# Mutations at an antibody interface with ComFB

The site on competence protein ComFB from Spirochaetota poses a mixed chemical problem. Its helices and loops present hydrophobic side chains alongside charged ones, so a binder must cover nonpolar surface without leaving polar groups buried and unpaired. The binder here is an antibody Fv. All structures and reported effects are computed rather than measured.

Target sequence: MDVEKNYDLSFLVSDTERMVLEELGRRLDDEIADGLCDCQDCVLDIAALALNRLKPRYHASLMGTLYAHAAEEGEYAESVRQAVAVAISKVKNNPAHS

Starting design: VH: QITLKESGPTLVKPTQTLTLTCSFSGFDPNPPDSLIGWIRQPPGKALEWLALIIGNGGYIHTTSLKTRLTISKDTSKNQVVLTMTNMDPVDTATYYCARITANEKTHSLTMSIWGQGTTVTVSS VL: ELVLTQPPSVSAAPGQKVTISCSGSSSKLEKRVISWYQQLPGTAPKLLIYDNNKRPSGIPDRFSGSKSGTSATLGITGLQTGDEADYYCGTLDLSTVEIVFGGGTELTVL

The two are predicted to dock like this:
């Protein structure tokens, strides 16, 4: 069965991906000004490195997604900030495209 | 019959904190029927969603106002309270509260019932 | 960021048909459902259409909605002078968990 053709996967929402991209968005302008490469390969490599350091959080229901978004404080949010910070440092020191 | 009514000051000075109350009746405050949102409309301009509160007291707000908005629920009074800090003349608007209907089949949120609105002017 | 674009104004004569478009800035809208709101002069908005094409109780069937891809349409037939209002489309951007409204369309019945 072709899952993507038979089911609406847009209802499968990743909190981790949203939080990582929000944190990266908050930091990018300053980091680019401070020497980070802004090309597609480098930015995607940062996102991938950050995502791979975090436990996944997915929701398939609307109310599950709303409750998870409303609860976004504390330890998980701090781990997202740290994962993004580490990923930026790694790509600054070793750009994905060179 | 489901009703919502906004109340609060009509005039606020810049830098002051705005507190608006949404008094509601005619529906069960338990999830999913406990979704209430705030929307504003500057004079002659479009609707702008501000925030929503869910049955357990958690809330979600528009990213641009995250540091300025707080929402709370007083279940004993059937009220939702919006607080917005550091008011500015650009925040002059009619403020609406609304009942939000959630549909799990379509993953949608719909402002199904609106209050009449309260106009807040921010001026020195 | 998802943006919903509507024409600023449309007009038609009493008894005529008019359509109001709502176009999404992103492929995200392909899987989303659209709602429509009517705001009569000096009043609060009222839900007119939800889930692309469904009418709440009390909304006459001369109001209709449709959606194809990233574009949605509100149709109004048998126009009356009482239909003069601003019309807004709205949706939920599920990826950011934000409610988004279009810029609004002013309908004039001439």
């Amino acid at each position: 069965m072709d899952v993507e053709k038979n089911y609406d996967l847009s209802f499968l929402v990743s909190d981790t991906e949203r939080m990582v991209l929000e944190e990266l968005g908050r930091r990018l302008d300053d980091e680019i000004a401070d020497g980070l490469c802004d090309c597609q390969d480098c930015v995607l490599d940062i996102a991938a490195l950050a995502l791979n350091r975090l436990k996944p959080r997915y929701h398939a229901s609307l109310m599950g997604t709303l409750y998870a978004h409303a609860a976004e404080e504390g330890e998980y949010a701090e781990s997202v900030r740290q994962a993004v910070a580490v990923a930026i440092s790694k790509v600054k020191n070793n750009p994905a495209h060179s | 019959q489901i009703t919502l009514k906004e109340s609060g000051p009509t005039l606020v000075k810049p830098t002051q904190t705005l507190t608006l109350t949404c008094s509601f009746s005619g529906f069960d405050p338990n999830p999913p029927d406990s979704l209430i949102g705030w929307i504003r409309q500057p004079p002659g301009k479009a609707l702008e969603w501000l925030a929503l509160i869910i049955g357990n007291g958690g809330y979600i707000h528009t990213t641009s106002l995250k540091t300025r908005l707080t929402i709370s629920k007083d279940t004993s009074k059937n009220q939702v309270v919006l607080t917005m800090t550091n008011m500015d003349p650009v925040d002059t608007a009619t403020y609406y509260c609304a009942r939000i209907t959630a549909n799990e089949k379509t993953h949608s949120l719909t402002m199904s019932i609106w209050g009449q609105g309260t106009t807040v002017t921010v001026s020195s | 960021e998802l943006v919903l674009t509507q024409p600023p104004s449309v007009s038609a004569a009493p008894g005529q048909k008019v359509t109001i478009s709502c176009s999404g800035s992103s492929s995200k809208l392909e899987k989303r459902v659209i709602s429509w709101y009517q705001q009569l002069p000096g009043t609060a908005p009222k839900l007119l259409i939800y889930d692309n094409n469904k009418r709440p109780s009390g909304i006459p069937d001369r109001f209709s909605g449709s959606k194809s891809g990233t574009s949605a349409t509100l149709g109004i037939t048998g126009l009356q002078t009482g239909d003069e209002a601003d019309y807004y489309c709205g949706t939920l951007d599920l990826s950011t968990v934000e409610i988004v409204f279009g810029g609004g369309t002013e309908l004039t019945v001439l």

Binder residues carry H: or L: for the heavy or light chain, and target residues have no prefix. Numbering is sequential along each chain and follows no antibody scheme.

In the starting model, the heavy chain covers Phe11 and much of the stretch from Ala60 to Ala70, while the light chain meets Asp8, Ser10, Phe11, Val13 and His69. Each variant is built on and compared with the current lead, initially the starting design.

## L:Arg32Tyr

L:Arg32, in CDR-L1, only grazes Phe11. In the prediction, tyrosine here seems to hurt binding, and the mutation is dropped.

The tyrosine makes marginal contact with Ser10, and L:Leu94 loses its packing on Val13. The ring may disturb nearby packing while adding little of its own.

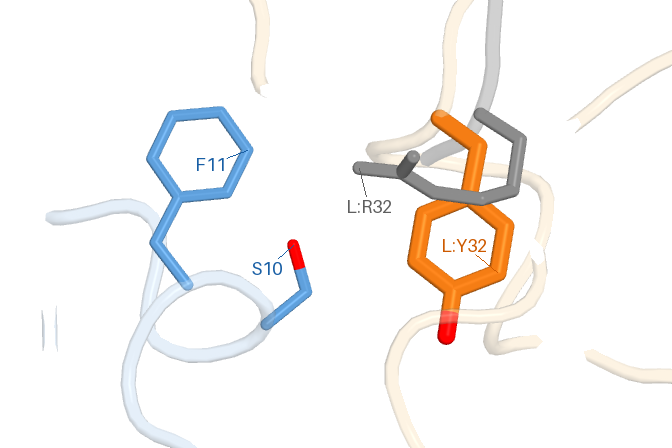
L:Arg32Tyr beside Ser10 and Phe11, with the old side chain in gray, the new one in orange and target residues in blue. Here and below, any dashes link polar atoms that lie close in one sampled model; only those that persist from model to model count as bonds in the text.

## L:Thr96Trp

L:Thr96, in CDR-L3, lies just within reach of Arg18 and His69. The computed verdict on tryptophan is beneficial, and this variant becomes the current lead.

The indole packs against Arg18, Leu21 and Glu22 on a target helix. Its broad face probably covers the leucine and the aliphatic stems of the two charged residues, a surface that threonine is too small to span.

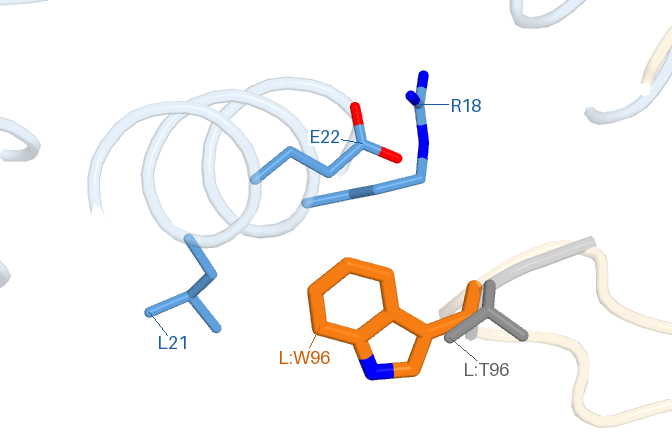
L:Thr96Trp with Arg18, Leu21 and Glu22.

## L:Leu94Trp

L:Leu94, also in CDR-L3, rests against Phe11 and Val13. With tryptophan in its place, predicted binding is severely impaired, so leucine stays.

The tryptophan keeps both partners, adds Leu62 and Thr65, and hydrogen-bonds to the Ser10 backbone. Elsewhere, L:Arg32 engages Asp8 and Ser10, and H:Leu35 meets Met63. However, L:Trp96 loses Arg18 and Leu21, and L:Lys31 loses Ser10. The added bulk appears to shift the light chain, giving up contacts worth more than those it creates.

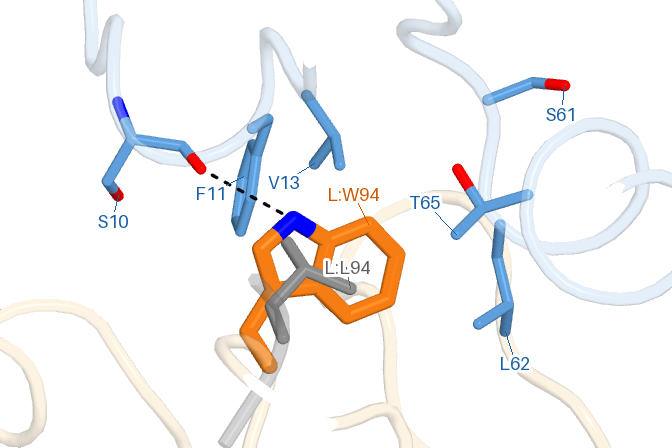
L:Leu94Trp among Ser10, Phe11, Val13, Leu62 and Thr65.

## H:Asn30Ser and H:Tyr59Met

H:Asn30, in CDR-H1, has no persistent target contact, and H:Tyr59, in CDR-H2, only brushes Ala70. Together, the mutations seem to help modelled binding, and both enter the current lead.

The serine remains out of contact and the methionine stays marginal, but H:Asp33 and H:Leu35 now pack against Met63. An indirect adjustment of CDR-H1 is plausible, although neither mutation can be credited individually.

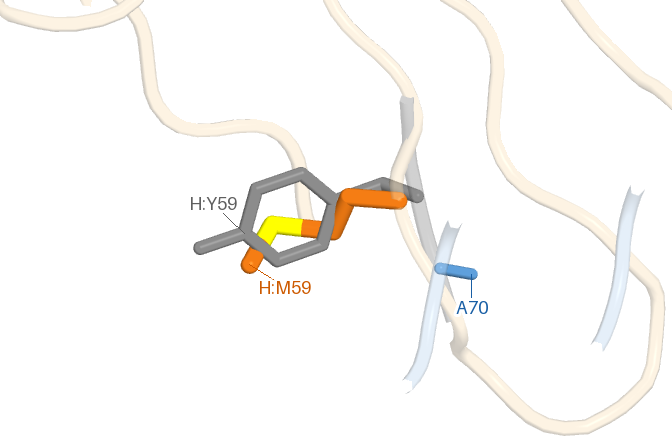
H:Tyr59Met beside Ala70.

## H:His107Arg

H:His107, in CDR-H3, packs against Phe11, Ser61 and Leu62 and hydrogen-bonds to the Ala60 backbone. The change to arginine is predicted to be inconsequential, and histidine is retained.

Arginine gives up Ser61 but preserves the other packing and the hydrogen bond. Both side chains have a flat group bearing nitrogen donors, which may explain why one can stand in for the other.

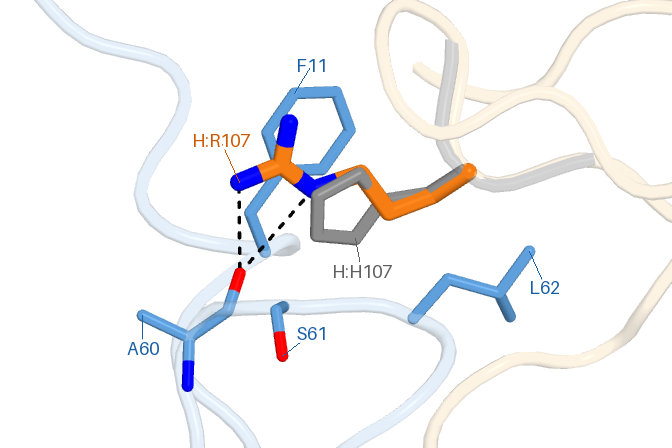
H:His107Arg with Phe11, Ala60, Ser61 and Leu62.

## H:Ile60Ala and H:His107Phe

H:Ile60, in CDR-H2, spans Leu66, His69 and Ala70, while H:His107 holds the Ala60 backbone beside Phe11. In terms of predicted binding, the double variant is greatly impaired and is discarded.

Alanine retains only His69. Phenylalanine packs against Phe11 and Ala60 through Leu62 but cannot form the hydrogen bond. H:Asp33 and H:Leu35 also leave Met63. New contacts from H:Ile54 to Leu66 and salt bridges from H:Lys66 to Glu22 and Glu72 evidently do not compensate. This variant alone cannot apportion the loss.

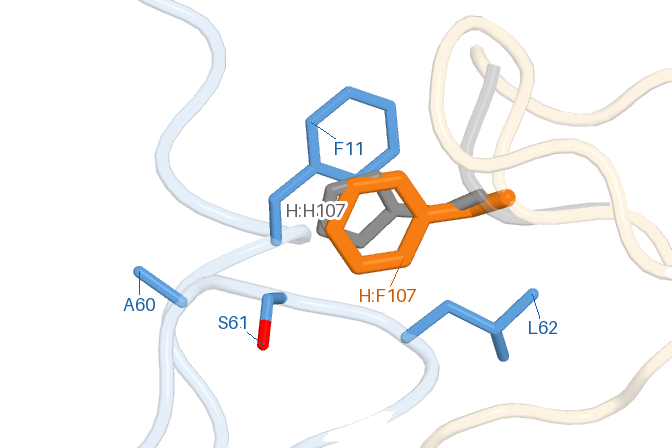
H:His107Phe, one of the paired mutations, with Phe11, Ala60, Ser61 and Leu62.

## L:Trp96His

L:Trp96 lies across Arg18, Leu21 and Glu22. Histidine here appears to weaken computed binding, so the current lead keeps tryptophan.

The imidazole makes only glancing contact with Arg18 and His69. A smaller, more polar ring is apparently unable to cover the helical patch, despite being aromatic.

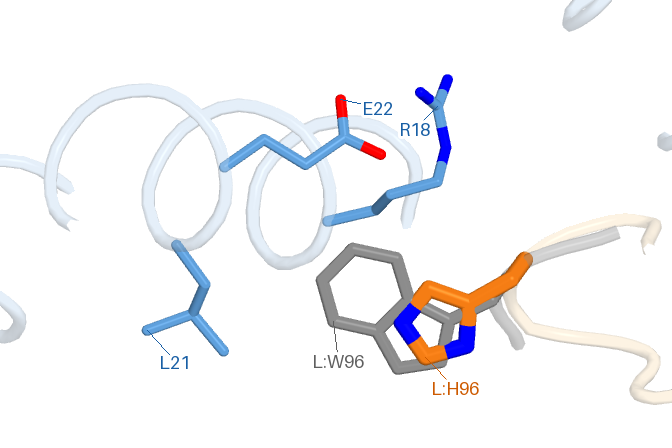
L:Trp96His with Arg18, Leu21 and Glu22.

## L:Trp96Thr

This mutation restores the starting threonine in place of the indole that covers Arg18, Leu21 and Glu22. The predicted verdict is detrimental, and the reversion is not adopted.

Threonine again barely reaches Arg18 and His69. The advantage of tryptophan therefore seems to persist alongside the two heavy-chain mutations acquired since.

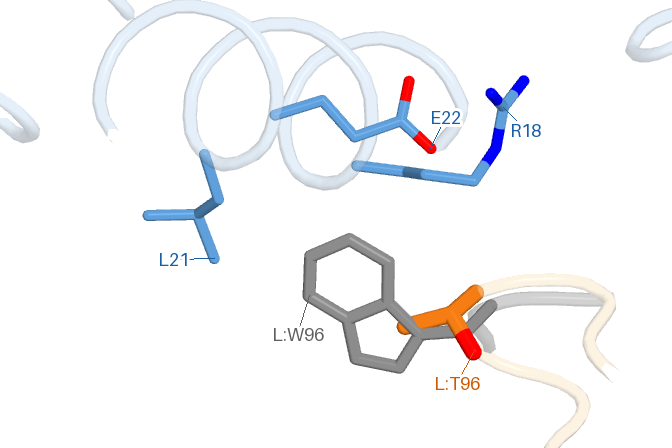
L:Trp96Thr with Arg18, Leu21 and Glu22.

## H:Ala102Val and L:Lys31Tyr

H:Ala102, in CDR-H3, lightly touches Leu62 and Met63, and L:Lys31, in CDR-L1, lies against Asp8 and Ser10. Modelled binding is impaired in this variant, and neither mutation is kept.

Valine packs more fully against Leu62 and Met63, H:Leu109 picks up contact with Leu62, and tyrosine retains both partners of the lysine. These contacts do not explain the decline. Crowding by valine and the loss of a positive charge near Asp8 are both possible causes.

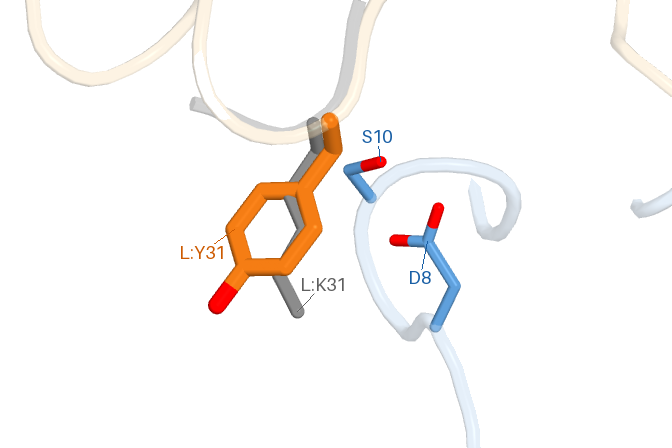
L:Lys31Tyr beside Asp8 and Ser10.

## H:His107Leu and L:Trp96Tyr

H:His107 supplies the hydrogen bond to Ala60 and the packing around it, while L:Trp96 covers the patch around Leu21. Replacing both seems to hurt predicted binding badly, and the current lead stands.

The variant cannot be placed reliably on the target, so its contacts are unknown. Leucine has no side-chain donor and tyrosine is smaller than tryptophan, which could weaken two parts of the interface at once.

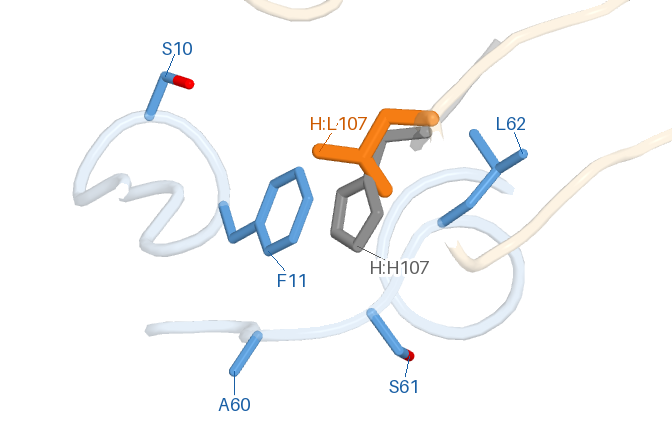
H:His107Leu with Ser10, Phe11, Ala60, Ser61 and Leu62.

## H:His107Asn

Here a small amide replaces the H:His107 ring that contacts Phe11, Ala60, Ser61 and Leu62. The computed effect is strongly detrimental, and histidine stays.

Asparagine keeps only Phe11. L:Leu94 loses that same residue, while contacts appear from L:Leu94 to Thr65, H:Glu104 to Met63 and L:Arg32 to Ser10. Although asparagine can donate a hydrogen bond, it makes none to Ala60, suggesting that reach and shape matter as well as polarity.

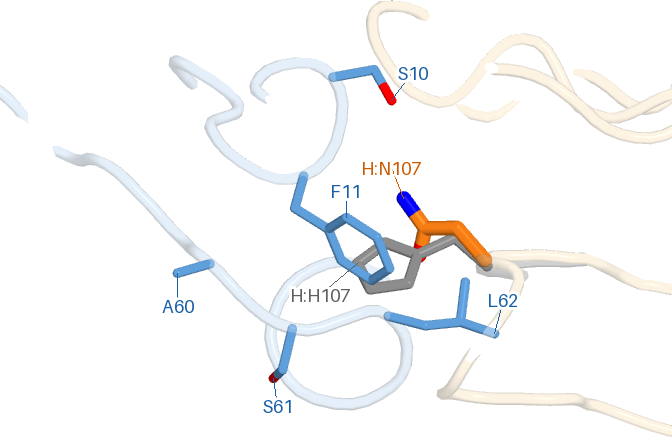
H:His107Asn with Ser10, Phe11, Ala60, Ser61 and Leu62.

## H:Leu35Ile and L:Ser95Arg

H:Leu35, in CDR-H1, sits against Met63, and L:Ser95, in CDR-L3, skims Val13 and Arg18. Predicted binding is essentially unchanged, and the pair is not carried forward.

Arginine forms a salt bridge with Glu17, whereas isoleucine only brushes Met63 and Leu66. H:Glu104 also gains Ser61, and a backbone hydrogen bond links L:Trp96 to His69. The gains may offset looser packing at Met63, or each mutation may simply matter little.

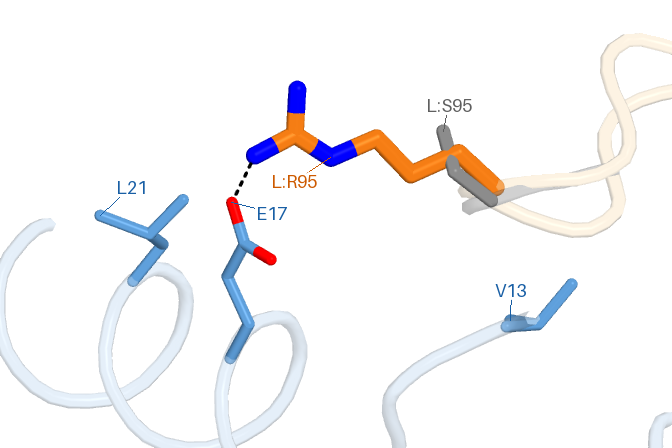
L:Ser95Arg with Val13, Glu17 and Leu21.

## H:His107Phe

Phenylalanine now replaces H:His107, the partner of the Ala60 backbone, with H:Ile60 left intact. The single mutation seems to hurt modelled binding greatly and is rejected.

The ring contacts Phe11, Ala60, Ser61 and Leu62, while H:Ile54 gains Leu66 and L:Leu94 gains Thr65. With packing so well preserved, the missing hydrogen bond is the likely cause, consistent with the arginine and asparagine results. This mutation could account for the earlier loss with H:Ile60Ala, whose own effect remains unknown.

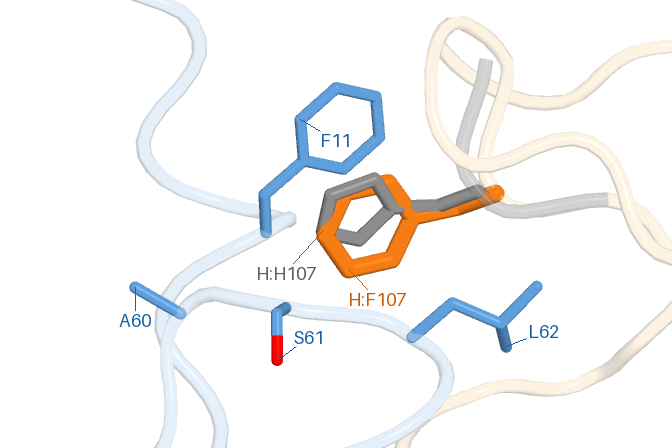
H:His107Phe with Phe11, Ala60, Ser61 and Leu62.

## L:Arg32Leu and L:Ser95Tyr

Both original residues make only faint contacts, L:Arg32 with Phe11 and L:Ser95 with Val13 and Arg18. The predicted verdict on the pair is inconsequential, so neither is adopted.

Tyrosine packs against Glu17 and Arg18 and hydrogen-bonds to Glu17, while leucine has no lasting target contact. H:Glu104 gains Met63 and L:Leu94 gains Thr65. A cost from removing the arginine could mask a benefit from the tyrosine, but the two are not separated here.

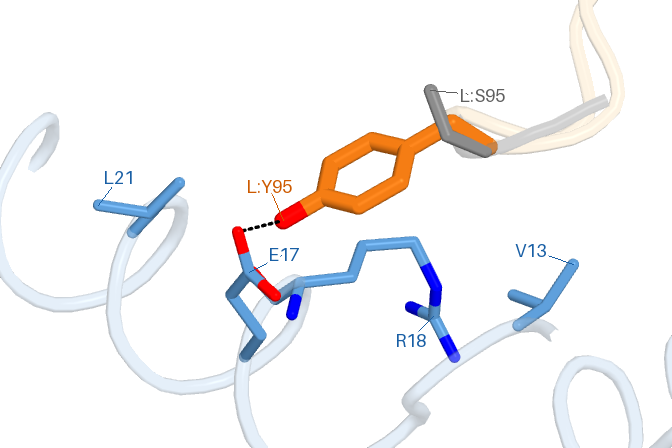
L:Ser95Tyr with Val13, Glu17, Arg18 and Leu21.

## H:Ile54Val

H:Ile54, in CDR-H2, leans on Tyr67. Shortening it to valine seems neutral for computed binding, and isoleucine remains.

Valine still meets Tyr67, although H:Leu35 loses contact with Met63. The extra carbon of isoleucine appears dispensable when a branched nonpolar side chain can still reach the ring.

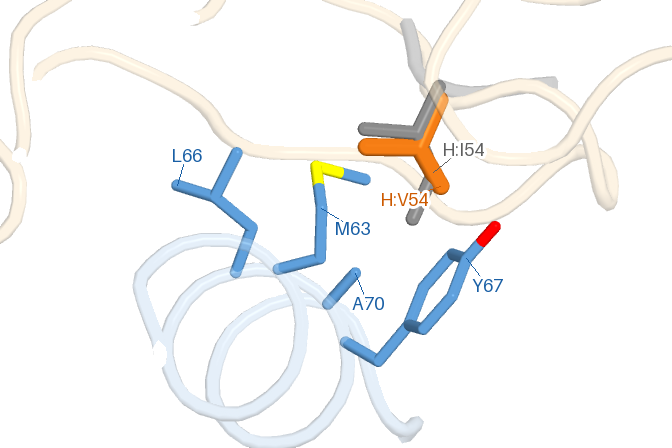
H:Ile54Val with Met63, Leu66, Tyr67 and Ala70.

## H:Leu35Phe and L:Trp96Ala

This variant enlarges H:Leu35, which contacts Met63, and truncates L:Trp96, which covers Arg18, Leu21 and Glu22. The combination is predicted to be detrimental and is set aside.

Phenylalanine reaches both Met63 and Leu66, but H:Asp33 loses Met63, and alanine scarcely contacts Arg18 and His69. Given the histidine and threonine results, removal of the indole is the likelier cause. The effect of H:Leu35Phe alone is unresolved.

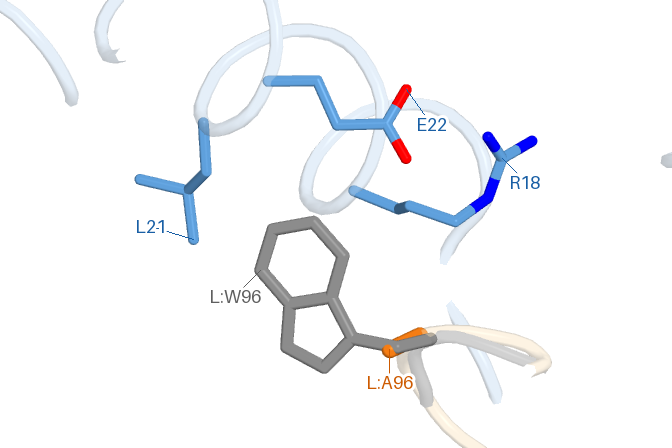
L:Trp96Ala with Arg18, Leu21 and Glu22.

## L:Ser95Phe

L:Ser95 has only slight contact with Val13 and Arg18. With phenylalanine here, predicted binding is improved, and the variant becomes the current lead.

The ring packs against Glu17, Arg18 and Leu21, sharing the latter two with L:Trp96. The adjacent aromatic residues probably form a continuous cover over this helix face. Neither arginine nor tyrosine packs against Leu21 from this position, although their accompanying mutations prevent a clean comparison.

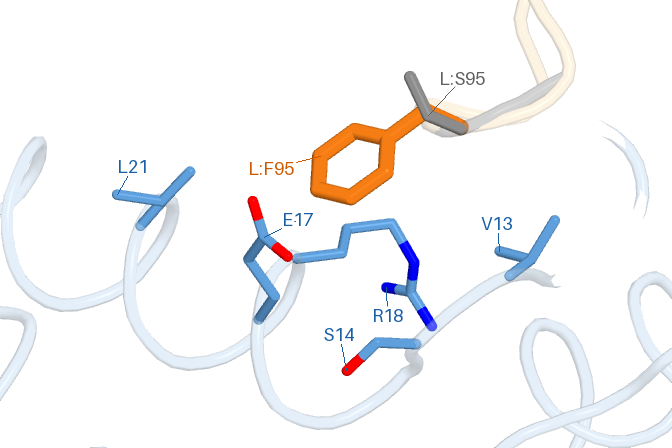
L:Ser95Phe with Val13, Ser14, Glu17, Arg18 and Leu21.

## H:Met111Phe

H:Met111, in CDR-H3, makes no sustained contact with the target. Phenylalanine seems to leave predicted binding about the same, and methionine is kept.

The new ring likewise finds no target partner, which probably explains why the change has so little effect.

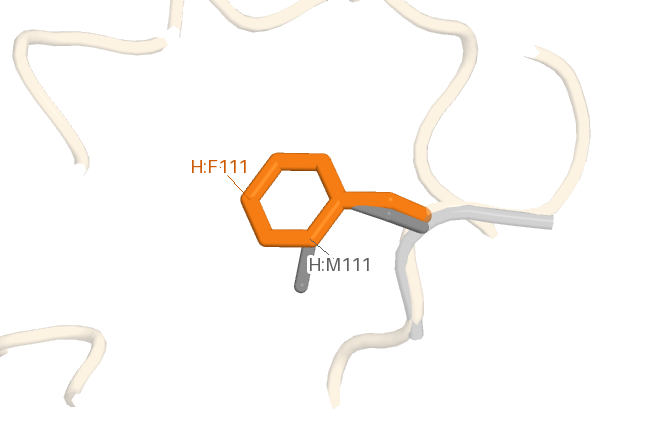
H:Met111Phe, with no target residue near enough to be drawn.

## The resulting design

The best design overall carries H:Asn30Ser, H:Tyr59Met, L:Ser95Phe and L:Thr96Trp. It is predicted to bind far better than the starting design, and its interface is modelled with confidence.

Final sequence: VH: QITLKESGPTLVKPTQTLTLTCSFSGFDPSPPDSLIGWIRQPPGKALEWLALIIGNGGMIHTTSLKTRLTISKDTSKNQVVLTMTNMDPVDTATYYCARITANEKTHSLTMSIWGQGTTVTVSS VL: ELVLTQPPSVSAAPGQKVTISCSGSSSKLEKRVISWYQQLPGTAPKLLIYDNNKRPSGIPDRFSGSKSGTSATLGITGLQTGDEADYYCGTLDLFWVEIVFGGGTELTVL

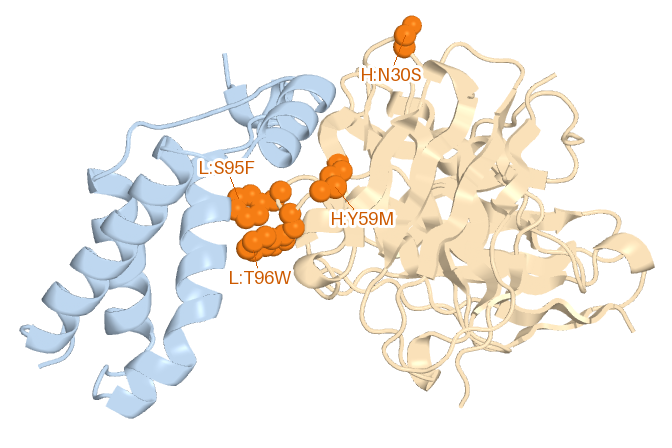
The whole final complex, with the target in pale blue, the binder in pale orange and the side chains that differ from the start as orange spheres.

## What ComFB asks of a binder

The predictions favor large aromatic side chains in CDR-L3 against the helix bearing Glu17, Arg18, Leu21 and Glu22. L:Phe95 and L:Trp96 each help as single mutations, apparently because this charged face also offers substantial nonpolar surface. In CDR-H3, they favor a residue that both packs against Phe11 and Leu62 and hydrogen-bonds to the Ala60 backbone, as H:His107 or an arginine in its place does.

The favored model surrounds these positions with aliphatic packing: L:Leu94 on Phe11 and Val13, H:Leu35 on Met63, H:Ile54 on Tyr67 (where valine also serves), and H:Ile60 and H:Leu109 on Leu66. It also includes hydrogen bonds from H:Glu104 to the Leu62 and Met63 backbone and a salt bridge from framework residue H:Lys66 to Glu72, neither tested by mutation.

The predictions argue against shrinking L:Trp96, enlarging L:Leu94 to tryptophan, replacing L:Arg32 with tyrosine, or giving up the hydrogen bond to Ala60. Added bulk is favored where a small residue leaves target surface uncovered and the established contacts can stay in place.